Tuning an antibody against FMN reductase

The starting design is an antibody Fv, with a heavy chain (HC) and a light chain (LC), set against a Hyphomicrobiales FMN reductase.

Target: MKEPRIVGISGNARRPSKTRALVCTVAERIAQRHGFTVDLFDLVDLGPSVETTREEASKETTRVLEAIEGADALIVGTPVYKGAYAGLLKHLFDLIDPLALKDRPVLLTAVGGGQRHSLIIEHHLRPLFGFFEALTIPTGVYASEQDVADGKVSDTAINARIDHAVDQLGVIIRTEAFRAA

Starting design: VH: DVQLQESGPSLVKPSQTLSLTCSVTGDSIRDYKWSWIRKFPGNRLEYMGYVYYKGDTYYNPSLKSRISITRDTSKNQYYLDLNSVTTEDTATYYCANLGPYYWGQGTLVTVSA VL: DIVLTQSPATLSVTPGNSVSLSCRASQSVRTALHWYQQKSHESPRLLIKFASFLESGIPSRFSGSGSGTDFTLSINSVETEDFGMYFCQQWVNGRITFGGGTKLEIK

The predicted pose of the binder on its target:
């Protein structure tokens, strides 16, 4: 049976990044609990700029766009900037074919400065992927910056939520593979 | 925390079957890929195979006719059987979870007359 | 199967100097390449995951780079505890393979 292609994209423009660490933690949990590998990208992988059109996109940006469009499932993470998702992450998705993500499972994550931003997933990320008609995973994962240190998510409740989201993703992926067979 | 522990004989005679058990604590083996890996005297690592969902398996082609990996979810254990061993099968055998891997401590198995 | 070729096979270094270890894949593994350290009589220890993500608890002198077929593990200012074997590992399409290893030893 063909292994699903899972792509993770983190909306950080700089490294190190707590958002990138959270997306990586989710990818690790997918591998641990379901045996699927994940291809991981962030905005640093796009190079110095993101162009206004798909035709102008650099080779680096085009590779990331094609990976996202070709994925059987996505993990998306954003830092909270100015009370919203990262603008460059939104721009990357502005370049995605509007039909490419229909029915694709998407697991949503975010990192912000405190619990006051915990609804960023529901108010900003989920509506974006609603446009694409994506199958957003009901359990989103929000972490505050203090919950992510040395590349590790240490909080027990957040780790339990990651497990739950990852298992929901796993159910969907197995269901699609069964139907396709 | 997930912990894996290998158990089984440390000495096996040529032509016999090498049988090892991996006992897993800290998580259920029901839904994950659970692997066997061996390290030869020269420090070469060889991935042997896994057992996964509903008992599905993958075996390294170099071992395909000789290897069997099975599981017992009620005991939270999985097993390696390697048939018709030779001295070239002398190695340290590890059980491992795929991903950012938990590894057992390893068990040295010597194949010698 | 995807063959991972590590070079050099042995690398001799004086503590305090920096080194780079190479892993080349026979076909693209995208970013699904991981690096392990194994010291004598120990289980392998994960250092770098997904080509460039440092595992928690691993010193920052370790770093990884690359994608596709060419990957590098870098160690800045090698310390005496860093000597041992280093393996790269990939698992694209559920098929896991290891490189042949690089032995890092004191010069």
């Amino acid at each position: 049976m063909k292994e699903p292609r899972i792509v993770g994209i983190s909306g950080n423009a700089r490294r190190p990044s707590k958002t990138r660490a959270l997306v990586c933690t989710v990818a690790e949990r997918i591998a641990q609990r379901h045996g699927f590998t994940v291809d991981l990208f962030d905005l640093v992988d796009l190079g110095p700029s993101v162009e206004t059109t798909r035709e102008e996109a650099s080779k680096e940006t085009t590779r990331v766009l094609e990976a996202i469009e070709g994925a059987d499932a996505l993990i998306v993470g954003t830092p909270v900037y100015k009370g919203a998702y990262a603008g460059l992450l939104k721009h990357l998705f502005d370049l995605i074919d509007p039909l490419a993500l229909k029915d694709r499972p998407v697991l949503l994550t975010a990192v912000g400065g405190g619990q006051r931003h915990s609804l960023i997933i529901e108010h900003h990320l989920r509506p974006l992927f609603g446009f694409f008609e994506a199958l957003t995973i009901p359990t989103g994962v929000y972490a505050s910056e203090q919950d992510v240190a040395d590349g590790k998510v240490s909080d027990t409740a957040i780790n339990a939520r990651i497990d739950h989201a990852v298992d929901q993703l796993g159910v969907i992926i197995r269901t699609e593979a069964f139907r396709a067979a | 925390d997930v912990q894996l522990q290998e158990s089984g004989p440390s000495l096996v005679k040529p032509s016999q079957t090498l049988s090892l058990t991996c006992s897993v604590t800290g998580d259920s083996i029901r839904d994950y890929k659970w692997s066997w890996i061996r390290k030869f005297p020269g420090n070469r690592l060889e991935y042997m195979g896994y057992v996964y969902y509903k008992g599905d398996t993958y075996y390294n082609p170099s071992l395909k006719s000789r290897i069997s990996i099975t599981r017992d979810t009620s005991k939270n254990q999985y097993y390696l059987d390697l048939n018709s061993v030779t001295t070239e099968d002398t190695a340290t055998y590890y059980c491992a979870n795929l991903g950012p891997y938990y590894w057992g401590q390893g068990t040295l198995v010597t194949v010698s007359a | 199967d995807i063959v991972l070729t590590q070079s050099p096979a042995t690398l001799s270094v004086t503590p305090g100097n920096s080194v780079s270890l190479s892993c080349r894949a026979s076909q693209s593994v995208r970013t699904a390449l991981h690096w392990y350290q194994q010291k004598s009589h120990e289980s392998p220890r994960l250092l770098i995951k997904f080509a460039s993500f440092l595992e928690s608890g691993i010193p920052s002198r370790f770093s990884g780079s690359g994608s596709g077929t060419d990957f590098t593990l870098s160690i800045n200012s090698v310390e005496t505890e860093d000597f041992g074997m280093y393996f790269c590992q990939q698992w694209v399409n559920g098929r896991i393979t290891f490189g042949g290893g690089t032995k890092l030893e004191i010069k």

All structures and effects on binding here are a model's informed guesses, not measurements. Numbering runs sequentially along each chain rather than by an antibody scheme, and residues without an HC or LC label are the target's.

The Fv sits along a target helix and the strand beside it. LC F50 and LC F53 cover a patch around C24 and L40, LC K49 forms a salt bridge with E28, and LC T31 hydrogen-bonds to the L40 backbone. The heavy chain meets the helix's end, from Q32 to G35. This design is the first parent, meaning the best so far, against which each mutant is judged.

What happens with HC Y52R and LC F53I?

Prediction: The pair is expected to hurt greatly. In the parent, HC Y52 lies against H34 and hydrogen-bonds to its backbone, while LC F53 covers R20, C24 and L40. The mutant cannot be placed reliably. Losing either aromatic ring could be responsible.

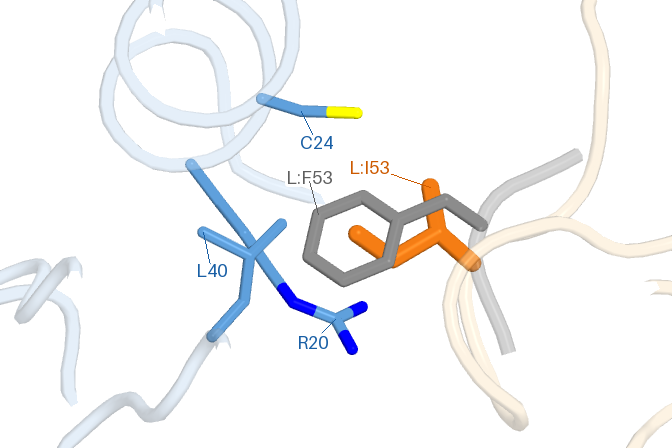
LC F53I beside target R20, C24 and L40, with the old side chain gray, the new one orange and target residues blue. Dashes in these pictures mark polar contacts in a single prediction; the text goes by what most predictions agree on, which may be fewer bonds.

How does a mutant with HC D27Y, HC G99N and HC P100I fare?

Prediction: These replacements are expected to hurt. HC 27 makes no lasting contact in either form. HC N99 adds packing and a backbone hydrogen bond at Q32, and HC I100 rests on Q32 as the proline did. The contacts do not explain the decline, though proline may have helped shape the loop.

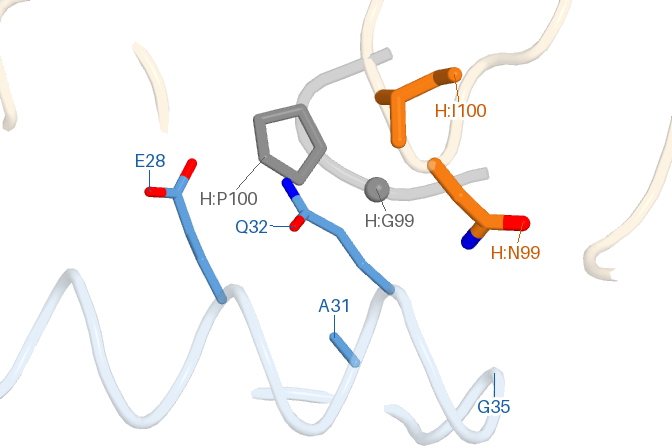
HC G99N and HC P100I with target E28, A31, Q32 and G35.

What about HC Y52F with LC T31N?

Prediction: A large loss of binding is expected, and no dependable pose emerges. Phenylalanine keeps the ring at HC 52 but lacks tyrosine's hydroxyl. Asparagine alters the reach of LC 31, which had bonded to the L40 backbone. Either replacement may spoil a closely fitted hydrogen bond.

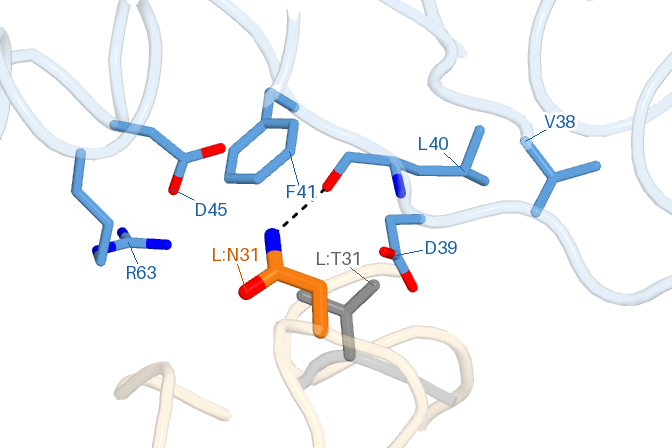
LC T31N near target V38, D39, L40 and F41.

Do LC R30G, LC A32S and LC S52N help or hurt?

Prediction: They are expected to help, and this mutant becomes the parent. Glycine at LC 30 removes a positive charge near R5 but gives up packing on D39. LC 32 trades packing on T37 for a glancing touch on V38 and D39, and LC N52 keeps a hydrogen bond to R20. Nearby, LC T31 gains contact with F41 and LC N93 a backbone hydrogen bond to T37. A better seat along the strand may be the reason, but no single replacement can be credited.

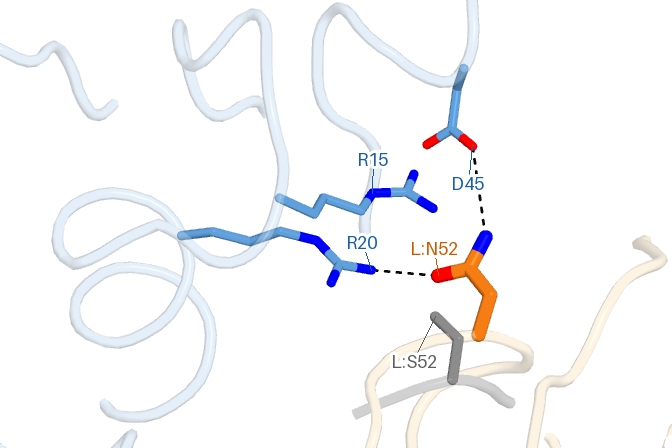
LC S52N with target R15, R20 and D45.

What follows from HC Y32D, LC V92F and LC N93V?

Prediction: This set is expected to hurt badly. HC Y32 had rested on Q32, LC V92 had grazed R5 and T37, and LC N93 had bonded to T37. With no trustworthy pose, the cause is uncertain. A small, charged aspartate would cover Q32 poorly, and phenylalanine may crowd its site.

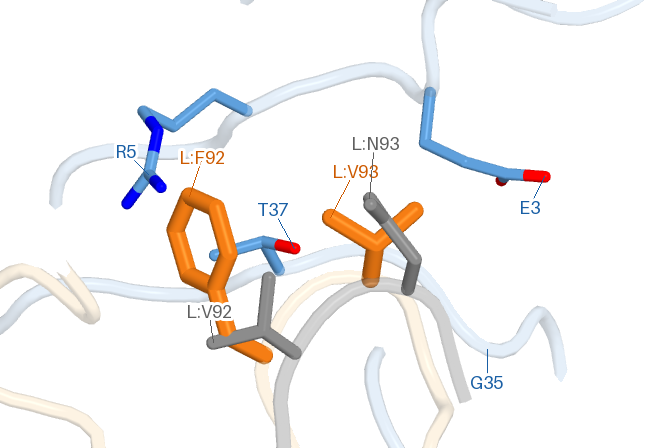
LC N93V and LC V92F laid onto the parent's pose, near target E3, R5, G35 and T37.

How do HC G99S, LC F50H and LC F53W compare with the parent?

Prediction: Binding is expected to suffer greatly. HC S99 gains a backbone hydrogen bond to Q32, and LC W53 exchanges contact with A21 for L40. LC H50 hydrogen-bonds to E28 but leaves C24, A27 and V38, keeping L40. The new polar contacts may be poor payment for uncovering a nonpolar patch.

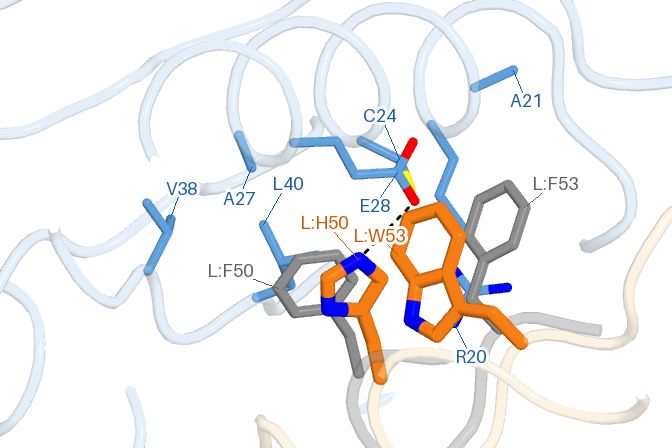
LC F50H and LC F53W with target R20, C24, A27, E28 and L40.

What if LC F53W is paired with LC G30A?

Prediction: A large drop in binding is expected. LC A30 packs against D39 and LC S32 bonds to the V38 backbone, but LC W53 again moves from A21 to L40, and LC F50 loses V38. Both tryptophan mutants fare poorly, suggesting that the bigger ring disturbs this patch, though it is never tested alone.

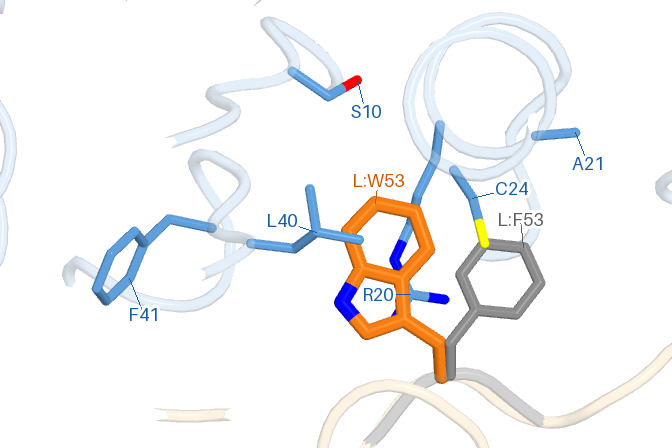
LC F53W among target R20, A21, C24 and L40.

What is the effect of LC S28A and LC N52G?

Prediction: Together they are expected to hurt considerably. LC 28 has no stable target contact before or after. LC G52 still bonds to R20, but now through its backbone. A polar side chain probably holds the arginine better, and glycine may also loosen the loop.

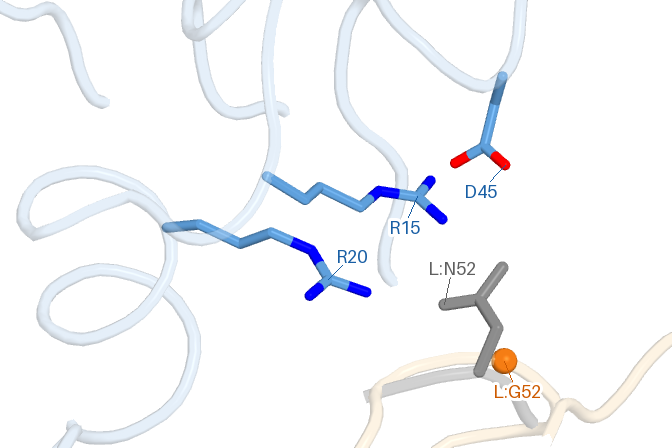
LC N52G near target R15, R20 and D45.

Where do HC K33V and HC G99L lead?

Prediction: They are expected to help greatly, giving a new parent. HC K33 only brushed Q32 and G35, whereas HC V33 packs against Q32 and pairs with it backbone to backbone. HC L99, HC L98 and HC N97 also gain hydrogen bonds to Q32, while the LC F50 contact with V38 and the LC N93 bond to T37 disappear. Replacing a long, charged lysine may let the loops close around the helix's end, though the two replacements cannot be separated.

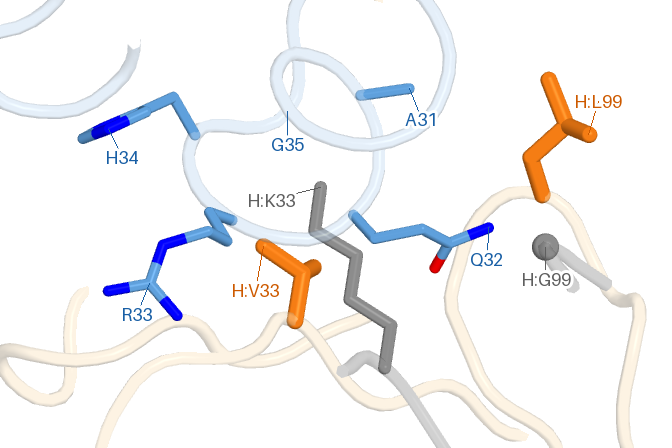
HC K33V and HC G99L beside target A31, Q32, R33, H34 and G35.

What comes of LC G30R with LC N93S?

Prediction: Binding is expected to stay about level, so the parent is kept. The restored arginine forms a salt bridge with D39 but also approaches the positive R5, and these effects may cancel. LC 93 only skims E3 in either form.

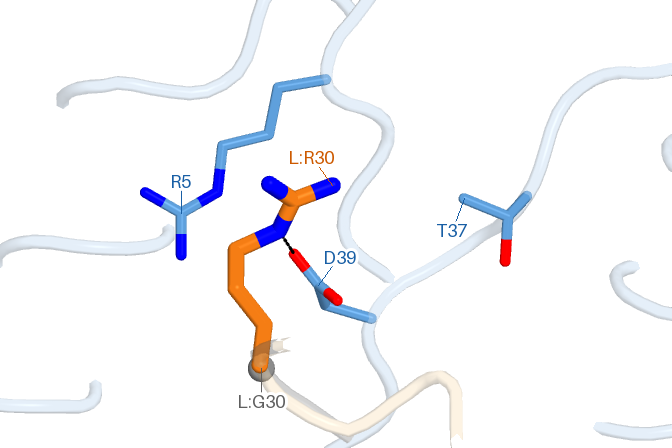
LC G30R with target R5, T37 and D39.

And HC L98I with LC V29L?

Prediction: Little change in binding is expected, and neither replacement is kept. LC 29 remains at the fringe of D39. HC I98 packs on Q32 but drops the leucine's backbone bond to it and its contact with G35. HC N97 and HC L99 also lose bonds to Q32, while LC S32 gains bonds to V38 and D39. The gains and losses seem to balance.

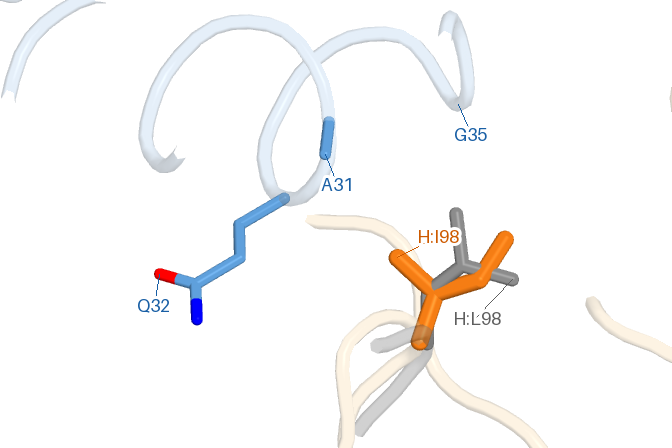
HC L98I near target A31, Q32 and G35.

How does the parent respond to LC T31I and LC N52S?

Prediction: The pair is expected to hurt severely. LC T31 had hydrogen-bonded to D39 and the L40 backbone, whereas isoleucine, with no hydroxyl, only leans on R20 and L40. The pose shifts, and HC V33 and HC N97 lose contacts with Q32. LC S52 still bonds to R20, so the lost threonine is the likelier cause.

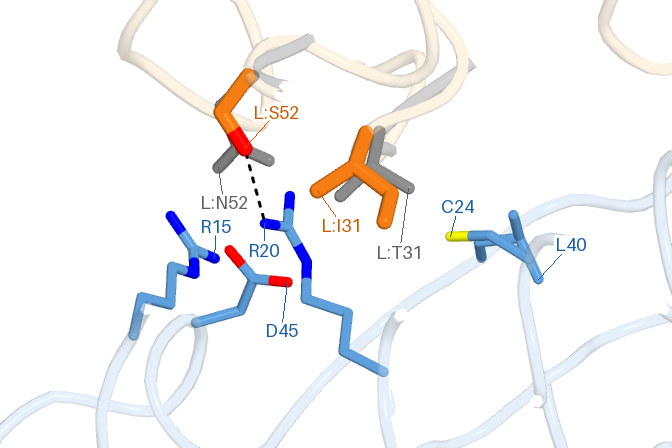
LC T31I and LC N52S, with the parent laid onto the new pose, near target R20, C24 and L40.

What do HC V33I and HC Y101S do?

Prediction: They are expected to help, and both are carried forward. HC I33 keeps the backbone pairing with Q32 and extends its packing to R33 and H34. HC S101 gives up the tyrosine's packing and hydrogen bond at E28, and HC N97 and HC L98 lose bonds to Q32. Isoleucine's wider coverage may outweigh these losses, though serine could contribute too.

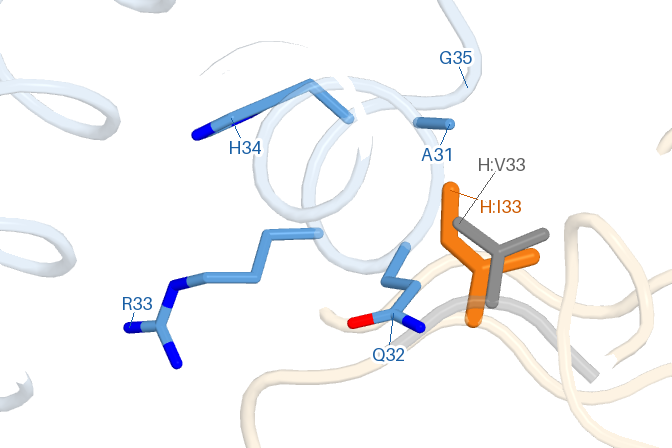
HC V33I against target Q32, R33 and H34.

What results from HC I33Q and LC F50N?

Prediction: These are expected to hurt greatly, leaving no credible pose. HC I33 had covered Q32 through H34, and LC F50 had covered C24, A27, E28 and L40. Polar amides probably substitute poorly for this hydrophobic packing, at one site or both.

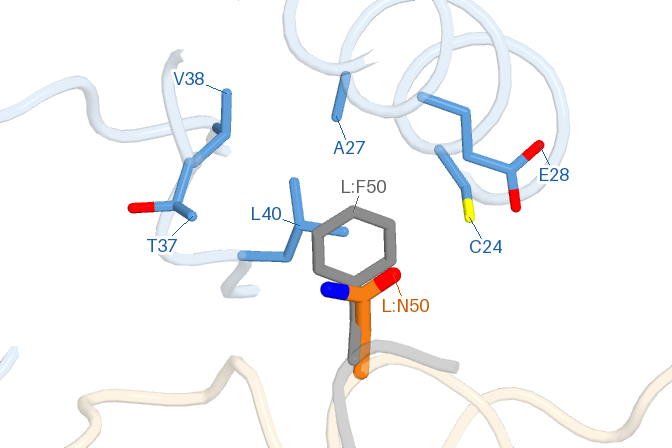
LC F50N with target C24, A27, E28 and L40.

The best design overall carries HC K33I, HC G99L, HC Y101S, LC R30G, LC A32S and LC S52N. Its interface is modelled with confidence, and it is predicted to bind far better than the start.

Final design: VH: DVQLQESGPSLVKPSQTLSLTCSVTGDSIRDYIWSWIRKFPGNRLEYMGYVYYKGDTYYNPSLKSRISITRDTSKNQYYLDLNSVTTEDTATYYCANLLPSYWGQGTLVTVSA VL: DIVLTQSPATLSVTPGNSVSLSCRASQSVGTSLHWYQQKSHESPRLLIKFANFLESGIPSRFSGSGSGTDFTLSINSVETEDFGMYFCQQWVNGRITFGGGTKLEIK

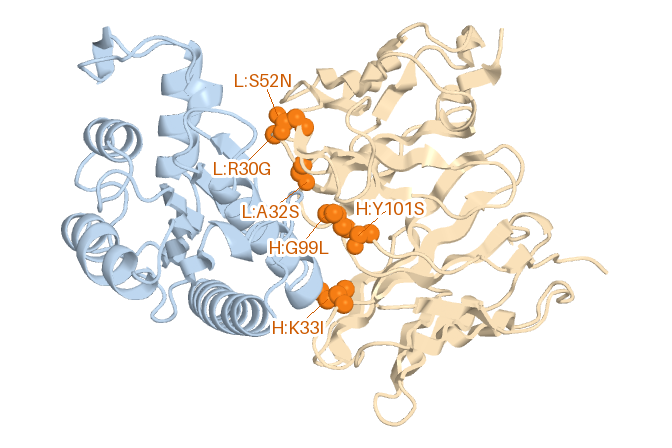
The whole final complex, with the target pale blue, the binder pale orange and side chains that differ from the start as orange spheres.

The predictions favor a binder that grips both the helix and the neighboring strand, although every inference comes from grouped replacements. At the helix's end, they favor a branched hydrophobic residue at HC 33, paired with the Q32 backbone, with tyrosine at HC 32 and leucine at HC 99 nearby. Over C24, A27 and L40, they favor phenylalanines at LC 50 and LC 53. Polar anchors complete the site: threonine at LC 31 for D39 and L40, asparagine or serine at LC 52 for R20, and LC K49 opposite E28.

They argue against polar replacements at the hydrophobic positions, tryptophan at LC 53, glycine at LC 52, and disturbing LC T31 or HC Y52. Extra hydrogen bonds or salt bridges do not by themselves ensure better predicted binding.